The target is a DUF4185 domain-containing protein from Bacteroidota, possibly a single domain of a longer chain. The site is a patch of loops and strands mixing aromatic and charged side chains, and the binder is a nanobody, numbered sequentially along its chain.

Target sequence: MATNERGDAREIVFGGKVTTGNGDWTSIPTAAIRANGTDYVHYFNMRNWTGWITNYSGLYKSTDNGMTWAKCESVSFSSYSNFGQVGYFKKDGYVYMIGTETGRDSSAKLARFLESEMENQGNYEYWEGTTGKWVKGNENLATVIINDKVGELSFIYNEKHKKWIIAYFNSDRYNITMRTAEDITGPWSEPYELASGRDYPQLYGSFFHPLSIKGDNLYFTMSMWMPYNAFLMKVQLADMGSF

Starting nanobody: QVQLVESGGGLVQAGDSLRLSCAASGRTKGSNEMGWFRQALGKEREFVAVIVLSVGITYYTDSVKGRFTISRDNAKNTVYLQMNSLKPEDTAVYYCARSYPRMLAPWGSEEAYAYWGQGTQVTVSS

Predicted complex (target, then binder):
């Protein structure tokens, strides 16, 4: 069981259930963040598991520390959005958002917005690498920052080593892949195998713990279908070569 | 539309070997596992083996470890089950299965698999 050392348990409950066929409408969380005093959960709405068809992605929010949740109607991503599955990290008054299409087959793209603009999607800024600029309000201009098959992801900034660190499931290597970068826009390092599916049967998701922000250790939760549980993992940065 | 077609079943003696094949056709978006299940007369269908198509990692139910080998030929979109040292208790209809694009259940559970073949009979006489 992963917990925050400050005792802040963040319990997120979504309605719906998985069914086969058309329109199961189950909401699947992809990331969570507290911004401007409000808790948010990004999710995609599943339509059909066999064909991997989603309806949209969006946000739920809670203003009572997770006791009740409401849909945030002002933020919506299409079923083919590059931000159908995301990770969040706050730094310097911004929320950074790295996203992919839902599933595990697309490359990662980058957005940011001020914390106060979490619910104002028209003010989100997207990284356009060809011009080296942040572009407001048009996700279609976002360019690839990590050219790989990026599944479930999480990222942080490590203050001691002054590096951005991302972890994600990669289906081709069947592992949790880690990459690092001095700037969030890149260049990102070559892939490093943070955890192997040879050692952890049916691993699929990882989520960095805030303890990873400082010091020489990465802490993350890892989900596995066998034994159908989540585990807290620790890896020393020194063991990852020239980090 | 994904189709899975098993072949290679038959009647053999205890101690013999058989090789089952499962040819897959059609495109699956993101599906990265294929496996074998079996169902003996009067029993529930049970997990036998699974292979991760991208890397070749395999897992087996305990009763077949050391005797059965799952393998794949990605160029032919085919997985195989090599069954050695067959026993009468291996008698069953063997089914090929292919996972959902994202894991929904443990590999040993039928709920992890979106597509199924029609099955091939293996009979092991004593």
């Amino acid at each position: 069981m992963a917990t925050n050392e400050r005792g802040d348990a963040r319990e997120i409950v979504f309605g719906g259930k998985v069914t086969t066929g058309n329109g199961d409408w189950t909401s699947i969380p992809t990331a969570a963040i507290r911004a401007n005093g409000t808790d948010y959960v990004h999710y995609f709405n599943m339509r059909n598991w066999t064909g991997w068809i989603t309806n949209y992605s969006g946000l739920y929010k809670s203003t009572d520390n997770g006791m009740t949740w409401a849909k945030c109607e002002s933020v919506s991503f299409s079923s083919y959005s590059n931000f159908g599955q995301v990770g969040y990290f706050k730094k310097d008054g911004y929320v950074y958002m790295i996203g992919t299409e839902t599933g595990r087959d697309s490359s990662a793209k980058l957005a940011r917005f001020l914390e106060s603009e979490m619910e104002n999607q028209g003010n989100y800024e997207y990284w356009e690498g060809t011009t080296g600029k942040w572009v407001k309000g048009n996700e279609n201009l976002a360019t690839v920052i990590i050219n790989d098959k990026v599944g479930e992801l999480s990222f942080i900034y490590n203050e001691k080593h002054k590096k951005w660190i991302i972890a994600y499931f990669n289906s081709d290597r069947y592992n949790i892949t880690m990459r690092t970068a001095e700037d969030i826009t890149g260049p990102w390092s070559e892939p490093y195998e943070l955890a192997s599916g040879r050692d952890y049967p049916q691993l699929y998701g990882s989520f960095f713990h805030p303890l990873s922000i400082k010091g020489d250790n990465l802490y993350f939760t890892m989900s596995m279908w066998m034994p159908y549980n989540a585990f807290l993992m620790k890896v020393q940065l020194a063991d990852m070569g020239s980090f | 539309q994904v189709q899975l077609v098993e072949s290679g079943g038959g009647l053999v003696q205890a101690g013999d070997s058989l090789r089952l094949s499962c040819a897959a056709s059609g495109r699956t978006k993101g599906s990265n596992e294929m496996g074998w299940f079996r169902q003996a007369l009067g029993k529930e269908r049970e997990f036998v083996a699974v292979i991760v198509l991208s890397v070749g990692i395999t897992y087996y139910t305990d009763s077949v470890k050391g005797r059965f080998t799952i393998s794949r030929d990605n160029a032919k979109n085919t997985v195989y089950l090599q069954m050695n040292s067959l026993k009468p208790e291996d008698t069953a209809v063997y089914y090929c299965a292919r996972s959902y694009p994202r894991m929904l259940a443990p590999w040993g559970s039928e709920e992890a698999y979106a597509y199924w073949g029609q099955g091939t009979q293996v009979t092991v006489s004593s």

At the start, CDR2 lies against target residues S171 to Y174, while CDR3 reaches from W49 and T50 to Q202 and W225. All structures and binding effects here are computed, and none has been tested experimentally.

The first candidate is V55D/P106F. V55 rests on the target's R173 and Y174, and P106 on its W225. The pair may render the binder far less potent than the starting design. No reliable pose emerges, leaving the responsible mutation unclear.

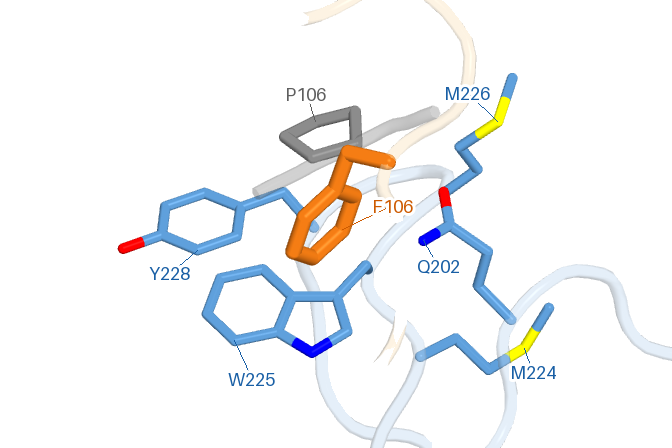
P106F overlaid on the earlier pose near target W225 and M226, with old side chains gray, new ones orange and target residues blue. Throughout, dashed lines are the polar contacts of just the one model drawn; the discussion ignores those that don't recur across predictions.

In M103K/A105R, both original residues make backbone hydrogen bonds, M103 to target W225 and A105 to Q202. Binding-wise, the variant is predicted to be impaired. R105 keeps its bond, but K103 trades the W225 bond for contact with target W49, which binder L104 leaves. That rearrangement may be the cost.

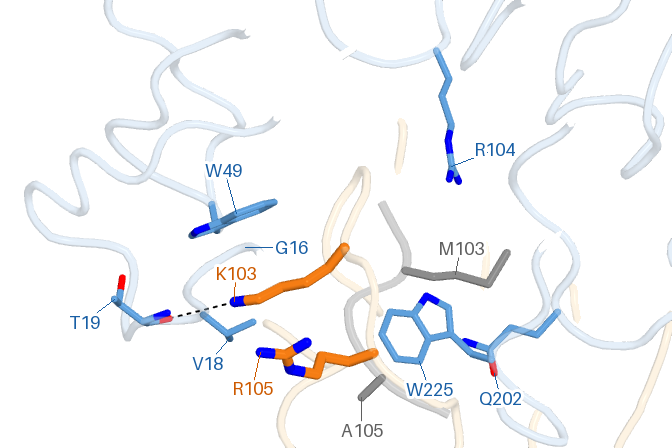
M103K/A105R with target W49, Q202 and W225.

Next comes R102Y/A114H. R102 forms a salt bridge with target E152 and touches W52 and the like-charged R104, while A114 meets T50. There is reason to expect binding to stay about the same, so the start is retained. Y102 lies along target W52 and G103 to D105, hydrogen bonding to D105. H114 still meets T50, but binder Y115 loses it, so gains and losses may cancel.

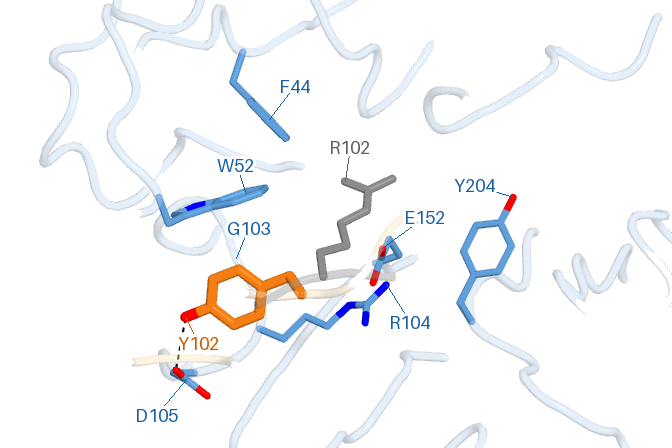
R102Y with target W52, R104, D105 and E152.

S54W/Y115T replaces two hydrogen bonders: S54 bonds to the target backbone at S171 and D172, and Y115 to that of T50. This variant is a weaker binder than the running best in the model. W54 only grazes D172 and T115 has no steady contact, so the lost bonds are a plausible cause.

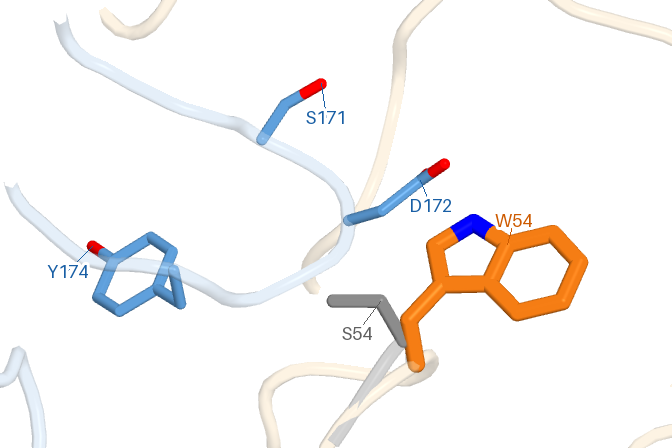
S54W with target S171, D172 and Y174.

P106R/G108D changes the proline on target W225 and a glycine with no steady contact. Engineered into the running best, these mutations tighten predicted binding, and both carry forward. R106 and D108 each reach target M226, and binder I57 adds G197. The broader footprint probably helps, though the credit cannot be divided.

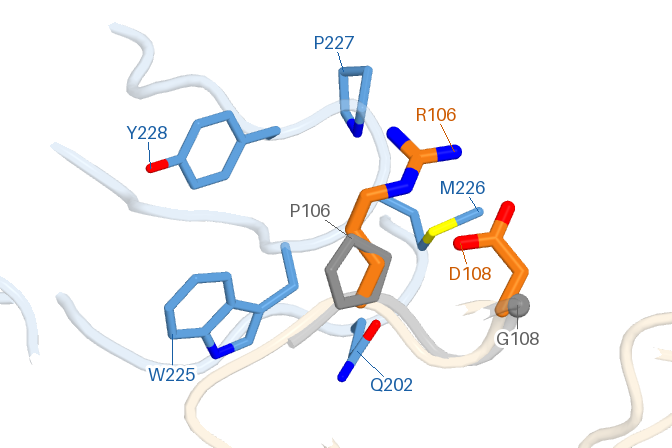
P106R/G108D with target W225, M226 and P227.

V55T/R106L alters R106, on target M226, and V55, which touches R173 and Y174 and now makes a backbone hydrogen bond to R198. The combination may render the binder much less potent than the running best. With no dependable pose, contacts cannot explain why.

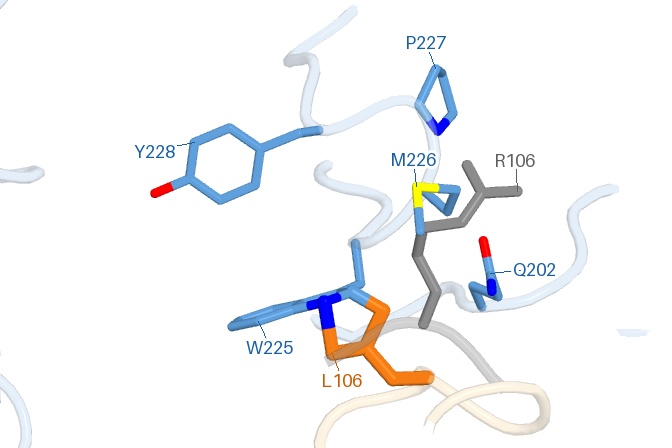
R106L with target Q202, W225 and M226.

P101R/M103S/L104G/R106K rewrites much of CDR3, where P101 touches target W52, M103 bonds to W225, L104 lies against W49 and W225, and R106 meets M226. Predicted binding is severely impaired, and the model cannot place the nanobody confidently. Removing a proline and adding a glycine could leave the loop too flexible.

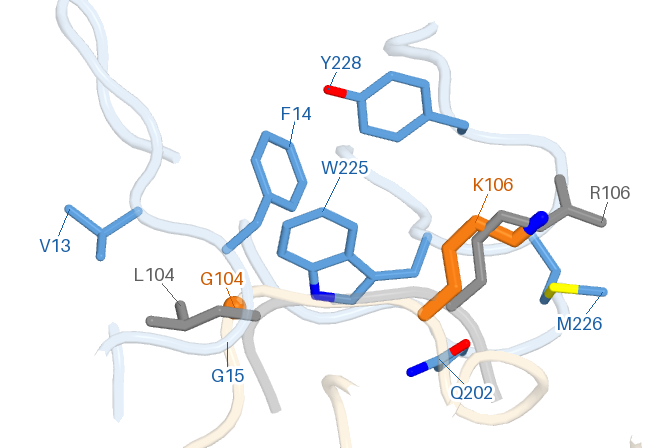
R106K/L104G overlaid on the earlier pose near target W225 and M226.

P101K/L104W/W107L/Y115T also changes P101 and L104, plus Y115, on target T50, and W107, which spans Y174, P201, Q202 and M226. There is reason to expect far weaker binding. No convincing complex forms, perhaps partly because leucine cannot cover the surface that W107 does.

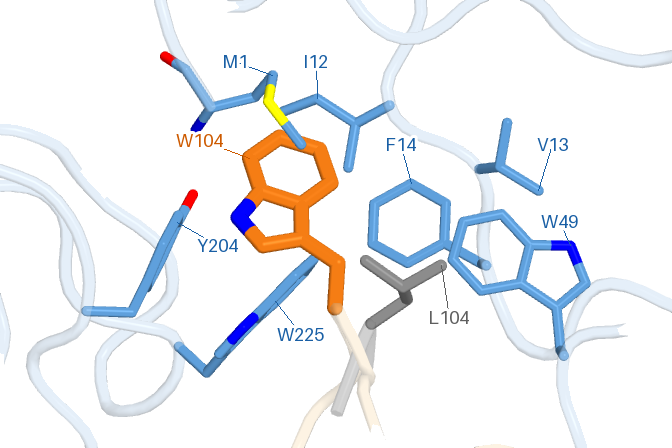
L104W overlaid on the earlier pose near target W49, Y204 and W225.

R106H/W107Q replaces the neighbors that share target M226, including the tryptophan whose backbone bonds to Q202. The variant is predicted to be a much weaker binder than the running best. Its pose is uncertain, and losing the broad indole ring is again a suspect.

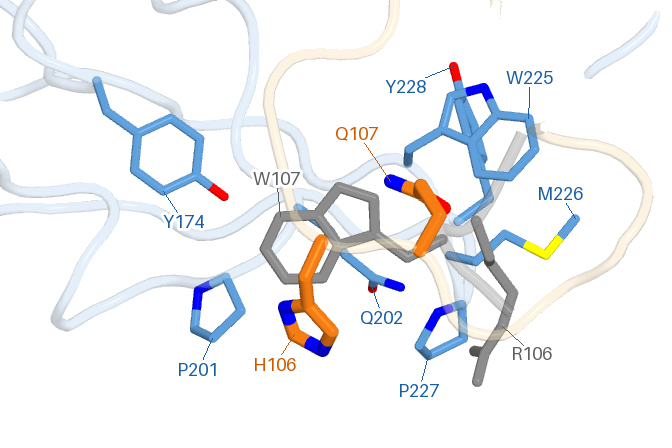
W107Q/R106H with target Y174, P201, Q202 and M226.

In G30P/Y100R/P101V/E111R, G30 initially grazes target D105, Y100 covers W49 and T50, P101 meets W52, and E111 has no steady partner. Engineered into the running best, the set loosens modeled binding. Yet P30 settles against D105, R100 keeps W49 and hydrogen bonds to T50, and V101 keeps W52, while R111 stays free. These contacts do not explain the decline.

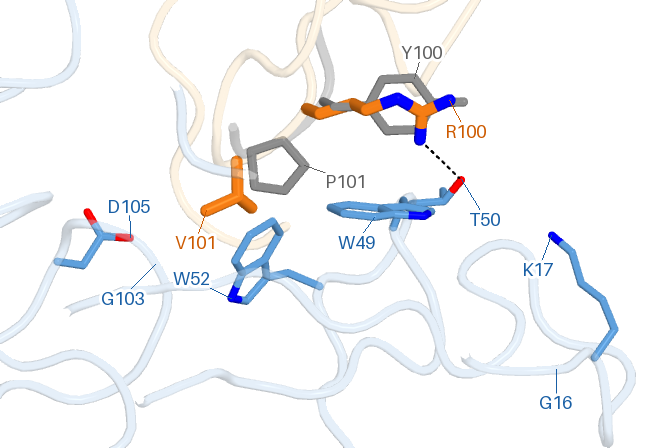
Y100R/P101V with target W49, T50 and W52.

G30H/S54Y enlarges the glycine near target D105 and the serine bonded to S171 and D172. It may render the binder far less potent, and no trustworthy pose results. As with S54W, an aromatic ring may be too bulky where a small hydroxyl reaches the target backbone.

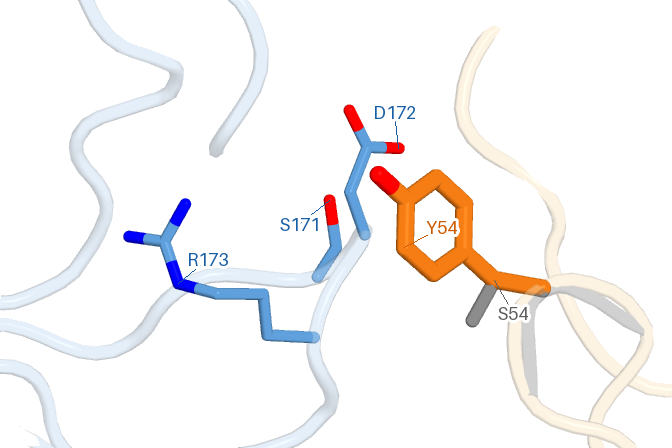
S54Y overlaid on the earlier pose near target S171, D172 and R173.

Y100T/A105L changes the tyrosine on target W49 and T50 and the alanine bonded to Q202. Binding-wise, the variant is expected to be impaired. L105 keeps the backbone bond, but T100 only brushes its partners, suggesting threonine is too short. Binder V55 also loses Y174, and Y115 loses T50.

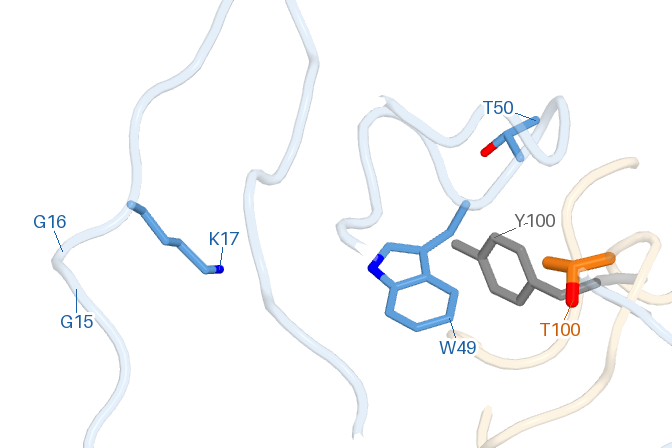
Y100T with target W49 and T50.

N32L/I57E/L104W/W107L touches every CDR. N32 bonds to the target's S171 backbone, I57 rests on Y174, G197 and R198, L104 on W49 and W225, and W107 on the patch around Q202. There is reason to expect much weaker binding. No reliable pose appears, and too much changes to single out a cause.

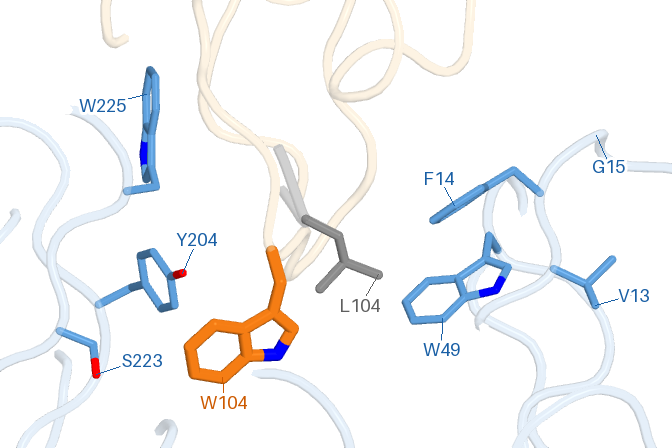
L104W with target W49, Y204 and W225.

V52L/Y59N/Y100L/R106Y replaces V52, on target Y174, Y100, on W49 and T50, and Y59 and R106, both on M226. In the model, this variant is a far weaker binder than the running best. The pose is unresolved, though disturbing two partners of M226 could matter.

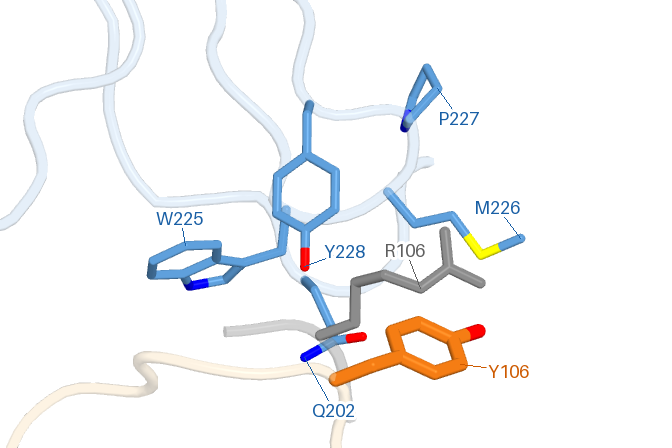
R106Y with target Q202, W225 and M226.

R102Y/L104M replaces the arginine between target W52, E152 and R104, and the leucine on W49 and W225. Engineered into the running best, the pair tightens predicted binding and is kept. Y102 hydrogen bonds to target D105 and, through backbone, to R104. M104 retains W49, and R106 gains W225 as M103 loses its bond there. Relieving charge repulsion may outweigh the lost salt bridge, but R102Y was neutral alongside A114H, so its partner mutation or background likely matters.

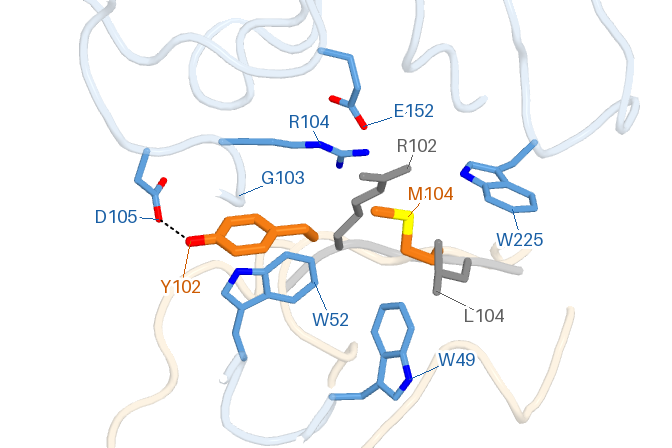
R102Y/L104M with target W49, W52, R104 and D105.

Y100F/A105R revisits the tyrosine on target W49 and T50 and the alanine bonded to Q202. It may leave the binder about as potent as the running best, and is not adopted. Both sets of contacts persist, suggesting that the tyrosine hydroxyl is dispensable and that position 105 works through its backbone.

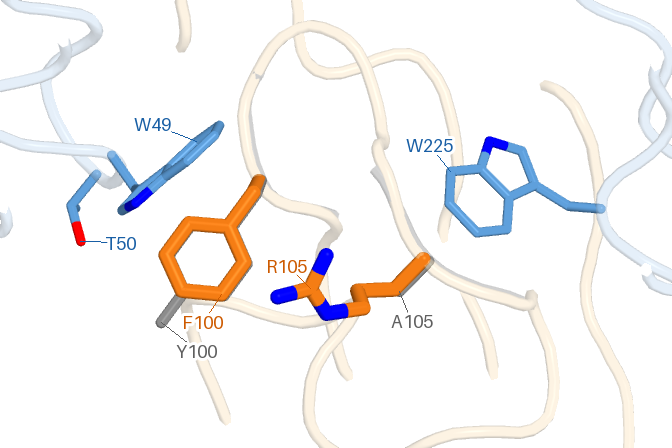
Y100F/A105R with target W49, T50 and W225.

Y59W/Y100L/M103L/A105R changes those same positions, plus Y59, on target M226, and M103, which now only skims R104, Q202 and W225. Binding-wise, the variant is predicted to be improved, and it becomes the running best. W59 covers target P201 as well as M226, and L103 makes a backbone hydrogen bond to target R104. L100 and R105 keep the existing contacts, so the additions at 59 and 103 are plausible contributors, though neither is isolated.

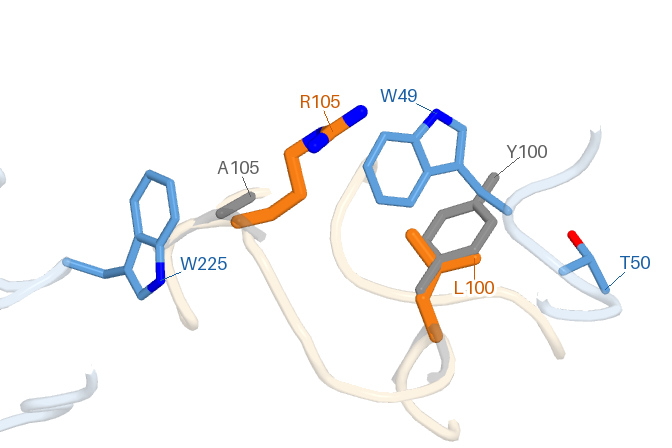
A105R/Y100L with target W49, T50 and W225.

That candidate is the best overall, with a confidently modeled interface and far better predicted binding than the start. It carries Y59W/Y100L/R102Y/M103L/L104M/A105R/P106R/G108D.

Final nanobody: QVQLVESGGGLVQAGDSLRLSCAASGRTKGSNEMGWFRQALGKEREFVAVIVLSVGITWYTDSVKGRFTISRDNAKNTVYLQMNSLKPEDTAVYYCARSLPYLMRRWDSEEAYAYWGQGTQVTVSS

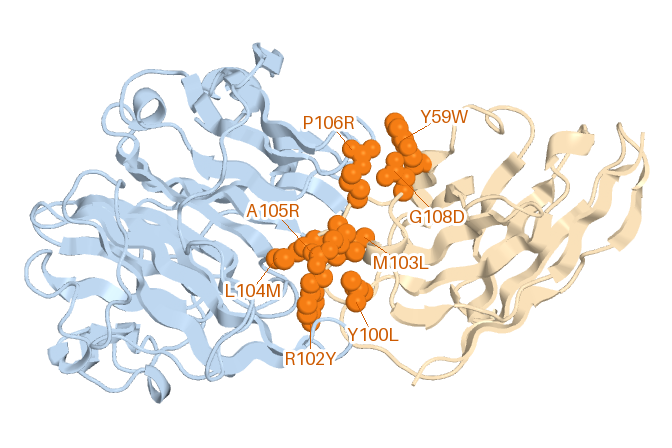
The final complex, target pale blue and binder pale orange, with side chains that differ from the start as orange spheres.

For this target, the predictions favor nonpolar cover for its aromatic residues. Binder V52, V55, I57 and W107 surround target Y174, while L100 and P101 cover W49, T50 and W52, and flexible M104 ends up against I28, F44, W49 and W52. Around target P201, W225 and M226, they favor W59 and the R106/D108 pair. The polar contacts to keep are binder N32 and a small S54 at the S171–D172 backbone, Y102 at target D105, and the backbone bonds from binder 103 to target R104 and from 105 and 107 to Q202.

The predictions argue against aromatics at binder 54, threonine at 100, tryptophan at 104, and replacing V55, P101, R106 or W107. Those changes always came with others, so treat them as cautions about combinations: Y100L and A105R each appear in a losing candidate as well as in the best one.